The target was an archaeal IrrE N-terminal-like domain-containing protein.

Target sequence: MKRRLTIINRSKFKTKDIEEIILGLLAGQEAPSFYLICEDVFSCKGIALTNLDKPTIIIFIQDLGQFAKTFVHELTHIQQQAKGYQNEDEAKQKEREIVID

Starting minibinder: LNLYIYFNDDDPKSQRKQIKKLMKYFERKREEVKEEIKEAKEDGDDDELEESEELYKIRTINLKELKKILDILNELLQ

The two are predicted to dock like this:
């Protein structure tokens, strides 16, 4: 059964590939409640919107490896906001912990 | 701040330019979503309508928050 997940894919990448990466990155964790909007590559890597009832991550996908790193970066901002703080260095450190092949 | 952008660089002038491009991009994308809403209503596609209406709201908030960041950068670069 596919959960009512709010991935809105407006990129040329296959939604199935995006979902597989997200499931892998979130494996063993509580599923966060957020919107994920995937766009084709543009002028920045990603955006976290934290002022919504349901936070939103927007990612401009260049390739799926970069997508995974940017997703973790923006997810960190969402998690930090829920705890009442923000730290850009922490978000960058979290994405560096993602193994790239 | 209610919006965090992962920029390609640390240069404030480049970041301001990126934000201006993002605002133009999302203005266009919001107009596209407006047409999607119209089409979903005509087709009676309730799932598409729900998704498109939510995306329209998200695009609107995104633009408002981008404007706030643009104002901050304009102050810093004065």
């Amino acid at each position: 059964m596919k959960r009512r997940l709010t991935i809105i894919n407006r990129s040329k990448f296959k939604t199935k590939d995006i979902e597989e990466i997200i499931l892998g990155l979130l494996a063993g964790q509580e599923a966060p409640s957020f919107y994920l909007i995937c766009e084709d590559v543009f002028s920045c890597k990603g955006i976290a919107l934290t002022n919504l009832d349901k936070p939103t991550i927007i990612i401009f996908i260049q390739d799926l490896g970069q997508f995974a790193k940017t997703f973790v970066h923006e997810l960190t901002h969402i998690q930090q906001q829920a705890k009442g703080y923000q730290n850009e260095d922490e978000a960058k450190q979290k994405e560096r912990e993602i193994v790239i092949d | 701040l209610n919006l965090y952008i992962y920029f390609n660089d640390d240069d404030p002038k480049s970041q301001r330019k990126q934000i201006k491009k993002l605002m133009k991009y999302f203005e266009r994308k919001r107009e596209e979503v407006k047409e999607e809403i119209k089409e979903a209503k005509e087709d009676g596609d309730d799932d598409e309508l729900e998704e498109s209406e939510e995306l329209y709201k998200i695009r609107t908030i995104n633009l408002k928050e981008l404007k706030k960041i643009l104002d901050i950068l304009n102050e810093l670069l004065q």

All structures and binding effects described here were predicted by computation, not measured.

The first design combined Y6W in the binder's strand with L55M in its second helix. Y6 had made backbone hydrogen bonds with target K45 and G46, rested against H73 and hydrogen-bonded to E95, while L55 had touched target I8 and I37. Predicted binding was much weaker. No reliable pose emerged; tryptophan may have fitted the tyrosine site poorly, but its effect could not be separated from the methionine's.

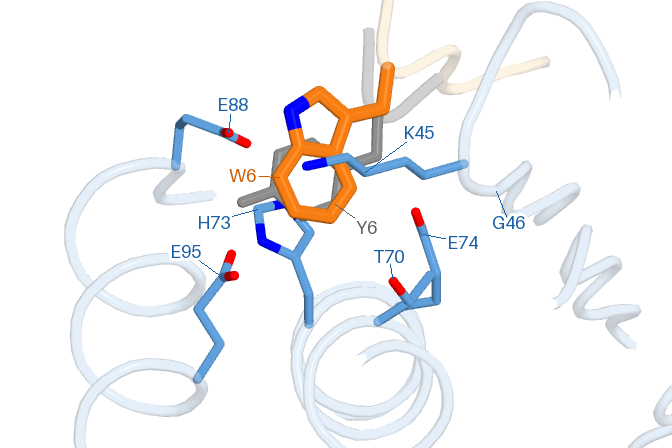
Y6W, with the old side chain gray, the new one orange and target residues, including K45, H73 and E95, blue. Throughout, dashed lines are the polar contacts of just the one model drawn; the text follows the consensus of the predictions, so the two can differ.

I5M replaced a strand residue that had leaned on target C44. The design underperformed the baseline, still the starting sequence, in silico. Methionine reached C44 too, but the binder's first helix lost some packing against target E39, F42 and I47. The compact, β-branched isoleucine probably supported the strand and the neighboring helix better.

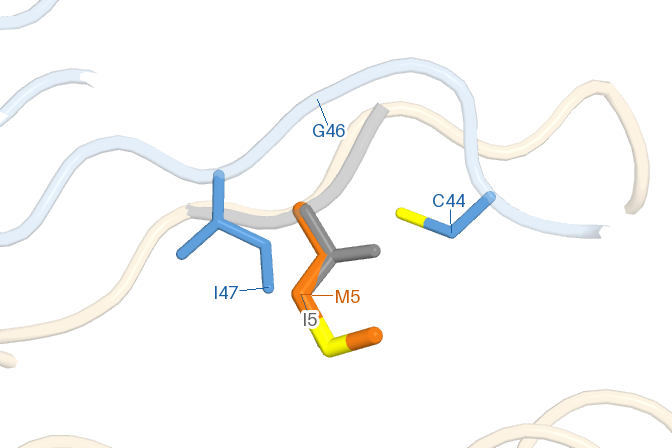
I5M beside target C44, G46 and I47.

Y6H put a smaller ring in place of the strand tyrosine that had contacted target K45, G46, H73 and E95. It was predicted to destabilize the complex. Histidine stayed against K45 and H73 and kept the backbone bond to G46, but lost the backbone bond to K45 and all contact with E95. It was probably too short to stand in for tyrosine's hydroxyl.

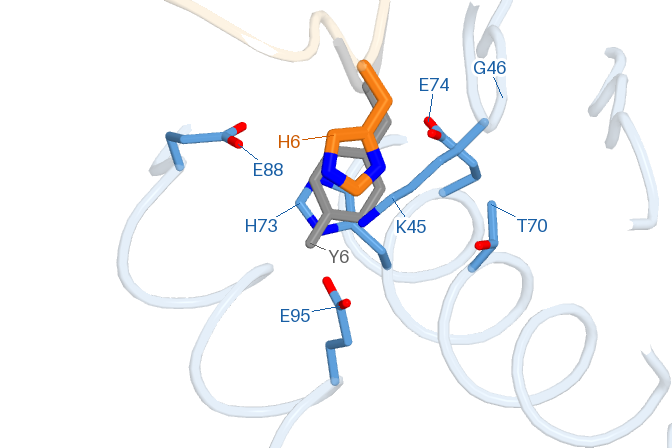
Y6H among target K45, G46, H73 and E95.

In the second helix, E50H was paired with N62Y. E50 had no lasting target contact, and N62 had touched target L49. The pair underperformed by a wide margin in silico. Y62 spread across target I47, L49, T56 and I58, while binder E54 and I61 lost their packing against target Y35 and L52, respectively. The bulky ring may have displaced the helix, although E50H could also have contributed.

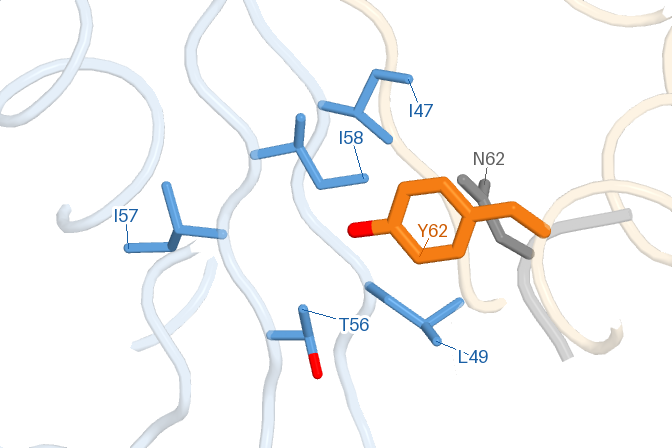
N62Y with target I47, L49, T56 and I58.

L3A shortened a strand residue that had covered target I47 and L49, and N62D added a negative charge beside that same L49. Predicted binding was far weaker. Both new residues only grazed the target, and binder L22 lost target I47 as binder I5 gained it. Removing hydrophobic surface and placing a carboxylate near a nonpolar patch were both plausible costs.

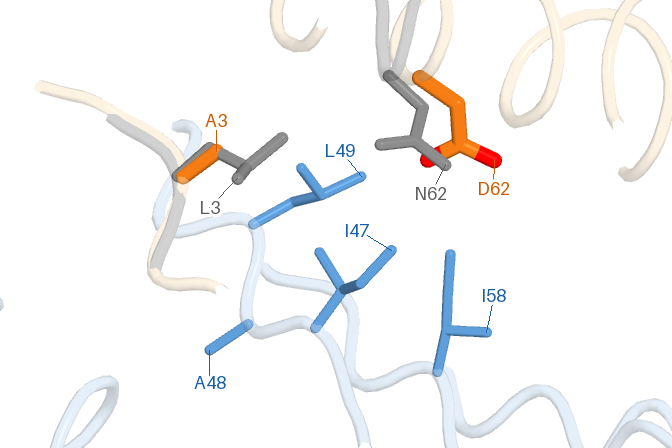
L3A and N62D near target I47, A48, L49 and I58.

N8Q lengthened a loop residue that had hydrogen-bonded to the backbone of target S43. Predicted binding was essentially unchanged, and the baseline kept N8. Glutamine lay against S43 without the hydrogen bond, suggesting that the bond was dispensable or that packing made up for it.

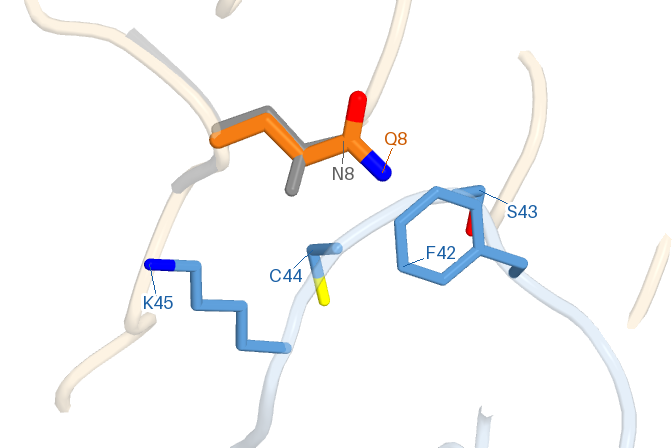
N8Q alongside target F42, S43, C44 and K45.

The next design joined I5W, at the strand's contact with target C44, to R59H, at the second helix's salt bridge with target E39. It was predicted to destabilize the complex severely. The binder could not be placed with confidence, so there were no new contacts to read. Crowding by the large indole was one possible cause, and loss of arginine's reach toward E39 another.

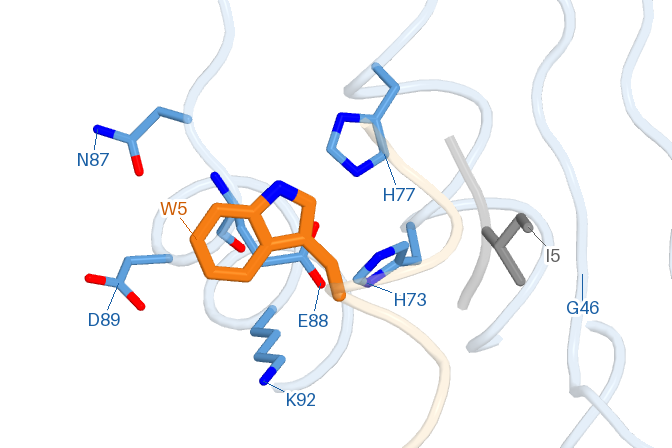
I5W, laid onto the baseline's pose, with target residues including G46, H73, H77 and E88.

F7I altered a loop residue that had only brushed target C44 and K45, while E36D shortened the first helix's salt-bridge partner for target R10. In silico, this design greatly underperformed. It yielded no trustworthy pose. Aspartate may have fallen short of R10, or F7 may have supported the binder's own fold, but neither idea was tested alone.

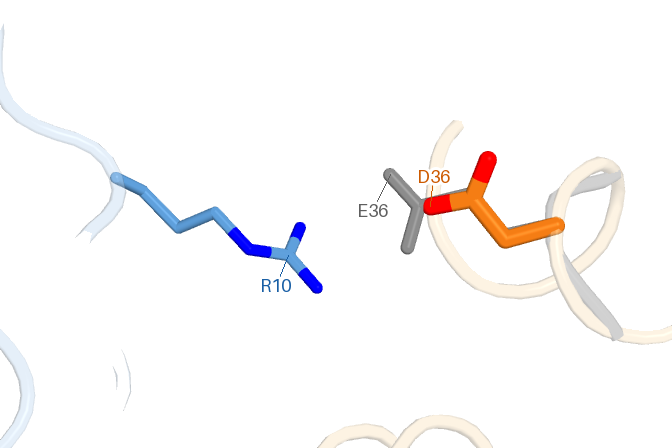
E36D, laid onto the baseline's pose, with target R10.

L3Q introduced a polar amide where the strand's leucine had met target I47 and L49. Predicted binding became much weaker. Glutamine retained L49 and hydrogen-bonded to the backbone of target T50, but left I47; farther away, the salt bridge from binder E51 to target R10 disappeared. The new bond apparently did not repay the cost of placing a polar group on a hydrophobic surface.

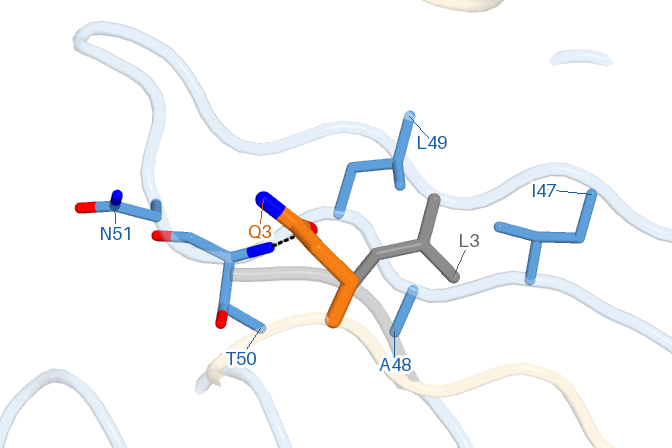
L3Q with target I47, L49 and T50.

At binder I58, which had rested on target Y35 and I37 from the second helix, the replacement was I58R. The result was weaker predicted binding. Arginine left both partners and merely skimmed target L52, and the first helix lost some packing against target F42 and F60 despite new contacts with S43. A long, charged side chain probably suited this nonpolar site poorly and shifted the binder.

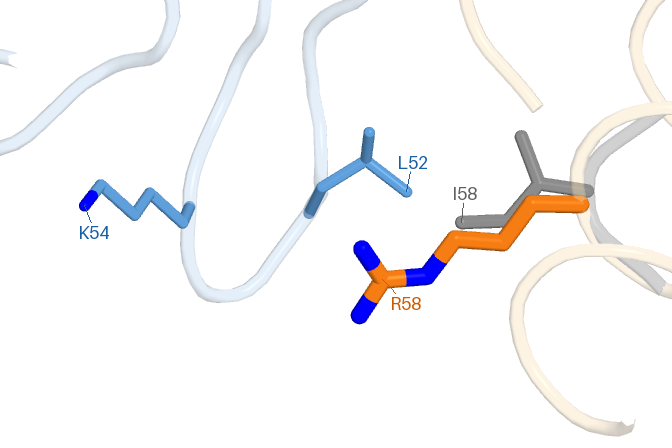
I58R, with the old binder laid onto the new pose, near target L52 and K54.

R59Y exchanged the second helix's arginine, salt-bridged to target E39, for an aromatic residue. The design outperformed the starting sequence in silico and became the baseline. Tyrosine held E39 through a hydrogen bond, while target R10 gave up its salt bridge with binder E51 and met binder L55. The ring may have offered a more rigid link to E39 while removing a positive charge near R10.

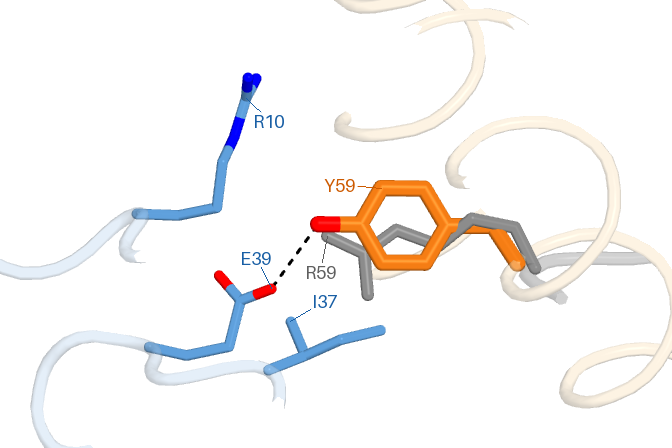
R59Y with target R10, I37 and E39.

With Y59 carried forward, Y6H was combined with N62S. The strand's Y6 still contacted target K45, G46, H73 and E95, whereas N62 in the second helix now only skirted target I47, L49 and I58. Predicted binding was weaker. Histidine preserved the backbone pairing but lost E95, and serine made little contact. Because Y6H alone had also underperformed, the missing E95 interaction was the likelier cause.

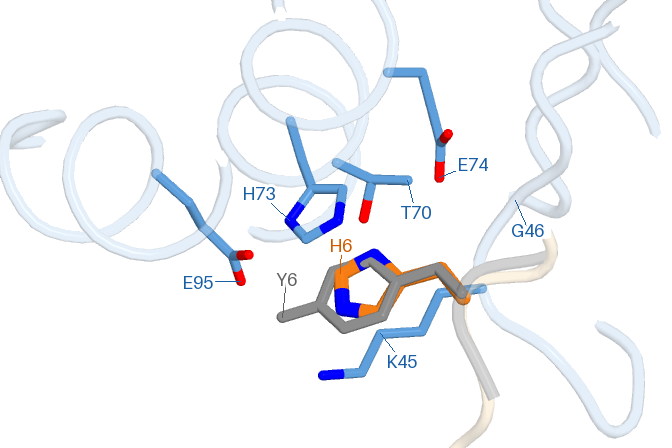
Y6H with target K45, G46, H73 and E95.

I5Y enlarged the strand residue next to target C44, and E51N neutralized a second-helix residue that had touched target I8. Together they were predicted to destabilize the complex greatly. No dependable bound arrangement was found. The resemblance to the I5W design suggested little room for an aromatic ring at position 5, though each design carried another replacement.

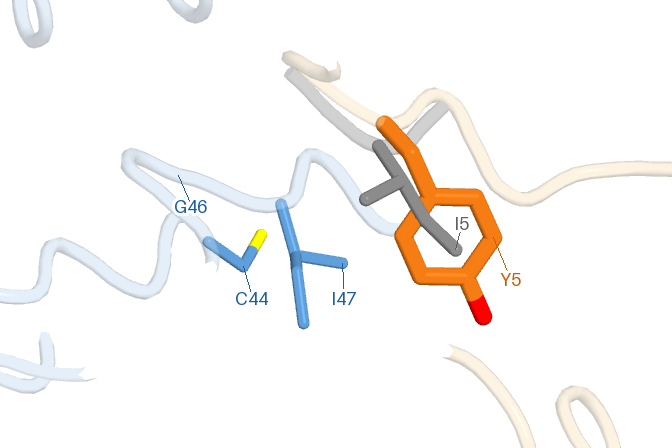
I5Y beside target C44, G46 and I47.

L3V trimmed the strand residue lying on target I47 and L49, and Q18S shortened a first-helix residue that had only light contact with target S43 and C44. Predicted binding was stronger, and both replacements joined Y59 in the baseline. Valine kept L49, binder I5 picked up I47 as binder L22 released it, and serine hydrogen-bonded to the S43 backbone. Binder K21 also reached S43. Valine's preference for strands and serine's short polar reach were both plausible benefits, but neither was isolated.

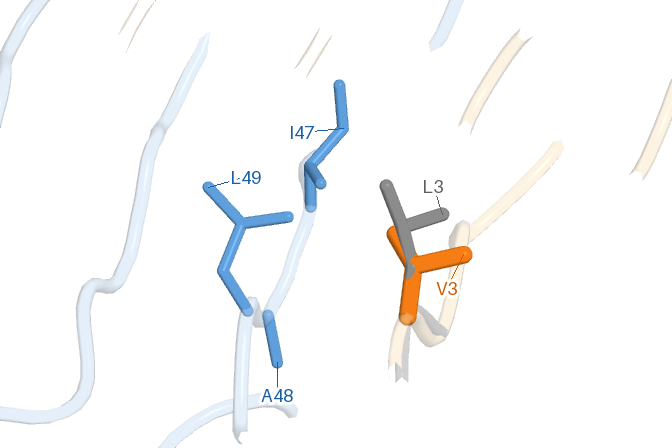
L3V with target I47, A48 and L49.

S18E then replaced the serine bonded to the backbone of target S43, alongside I69M at a second-helix position without a persistent target contact. The design performed about as well as the baseline in silico and was not retained. Glutamate lay against target S43 and C44 and hydrogen-bonded to both, while M69 stayed off the interface. The cost of partly burying a charge may have canceled the added contacts.

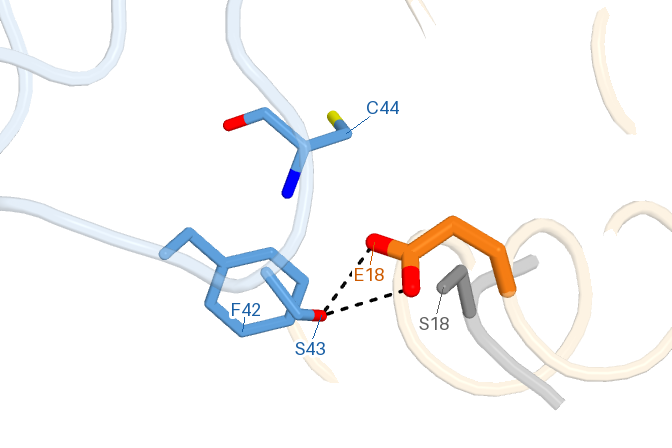
S18E near target F42, S43 and C44.

In the first helix, L22R was paired with F26I. L22 had nestled against target F42, C44 and F60, and F26 against target I47, I58 and F60. Predicted binding was far weaker. Without a credible pose, the cause remained uncertain, but adding a charge to this hydrophobic cluster while removing an aromatic ring could readily have disrupted it.

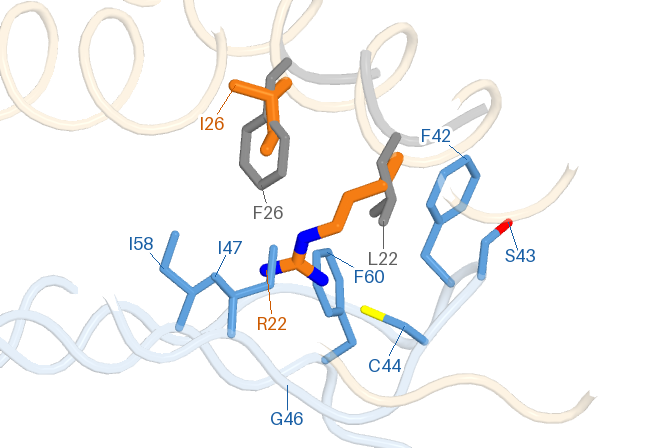
L22R and F26I, laid onto the baseline's pose, with target F42, C44, I47, I58 and F60.

N62A removed the second-helix amide that had been grazing target I47, L49 and I58. The predicted stability of the complex hardly moved, and N62 stayed. Alanine made only faint contact with L49, amid small changes elsewhere. The asparagine apparently contributed little in this baseline.

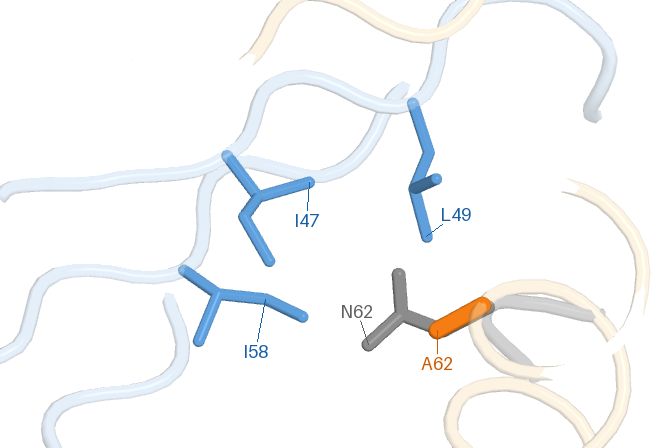
N62A with target I47, L49 and I58.

Another design coupled S18E, at the first helix's hydrogen bond to target S43, with E54A, at a second-helix contact with target Y35. Predicted binding stayed about level, and neither replacement was kept. Alanine still touched Y35, while E18 this time scarcely met S43 and C44. Both positions seemed tolerant, and the extra bonds seen earlier for E18 looked unreliable.

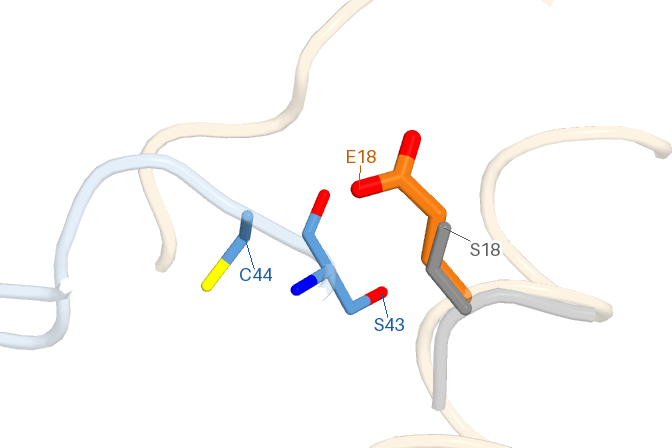
S18E beside target S43 and C44.

The best design carried L3V, Q18S and R59Y. Its predicted binding was much stronger than that of the starting minibinder, and its interface was modelled with confidence.

Final sequence: LNVYIYFNDDDPKSQRKSIKKLMKYFERKREEVKEEIKEAKEDGDDDELEESEELYKIYTINLKELKKILDILNELLQ

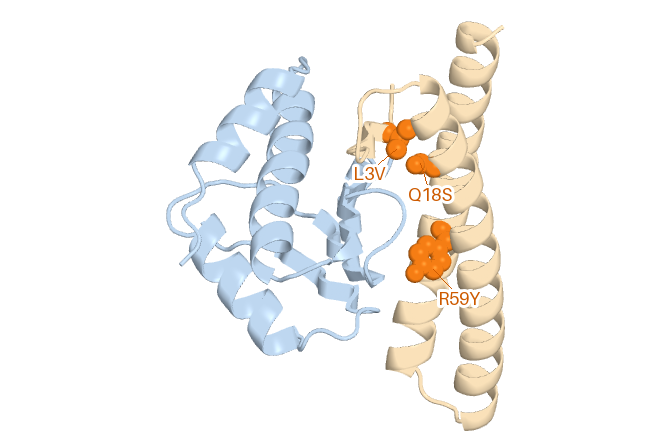
The final complex, with the target pale blue, the binder pale orange and the side chains that differed from the start as orange spheres.

The predictions favored a binder whose strand paired, backbone to backbone, with target K45, G46, A48 and T50. Along that strand they favored a branched hydrophobic residue at position 3 against target L49, isoleucine at position 5 against C44 and I47, and tyrosine at position 6 reaching H73 and E95. Binder Y4 lay against target T50, H77 and Q86 but was never varied.

On the helices, the favored designs kept hydrophobic L22 and F26 over the target patch around F42, I47 and F60, and L55 and I58 over target I8, Y35 and I37; of these, only binder position 58 was tested alone. Tyrosine was preferred to arginine at position 59 as a partner for target E39, and serine at position 18 was favored together with V3. Binder positions 8, 18, 54 and 69 tolerated the replacements tried, and position 62 tolerated alanine.

The predictions disfavored glutamine at binder position 3, methionine at 5, histidine at 6 and arginine at 58. Paired replacements also warned, less conclusively, against aromatic bulk at 5 or 62 and a charge at 22. Overall, they favored keeping the hydrophobic patches snugly covered over gaining contacts at their expense.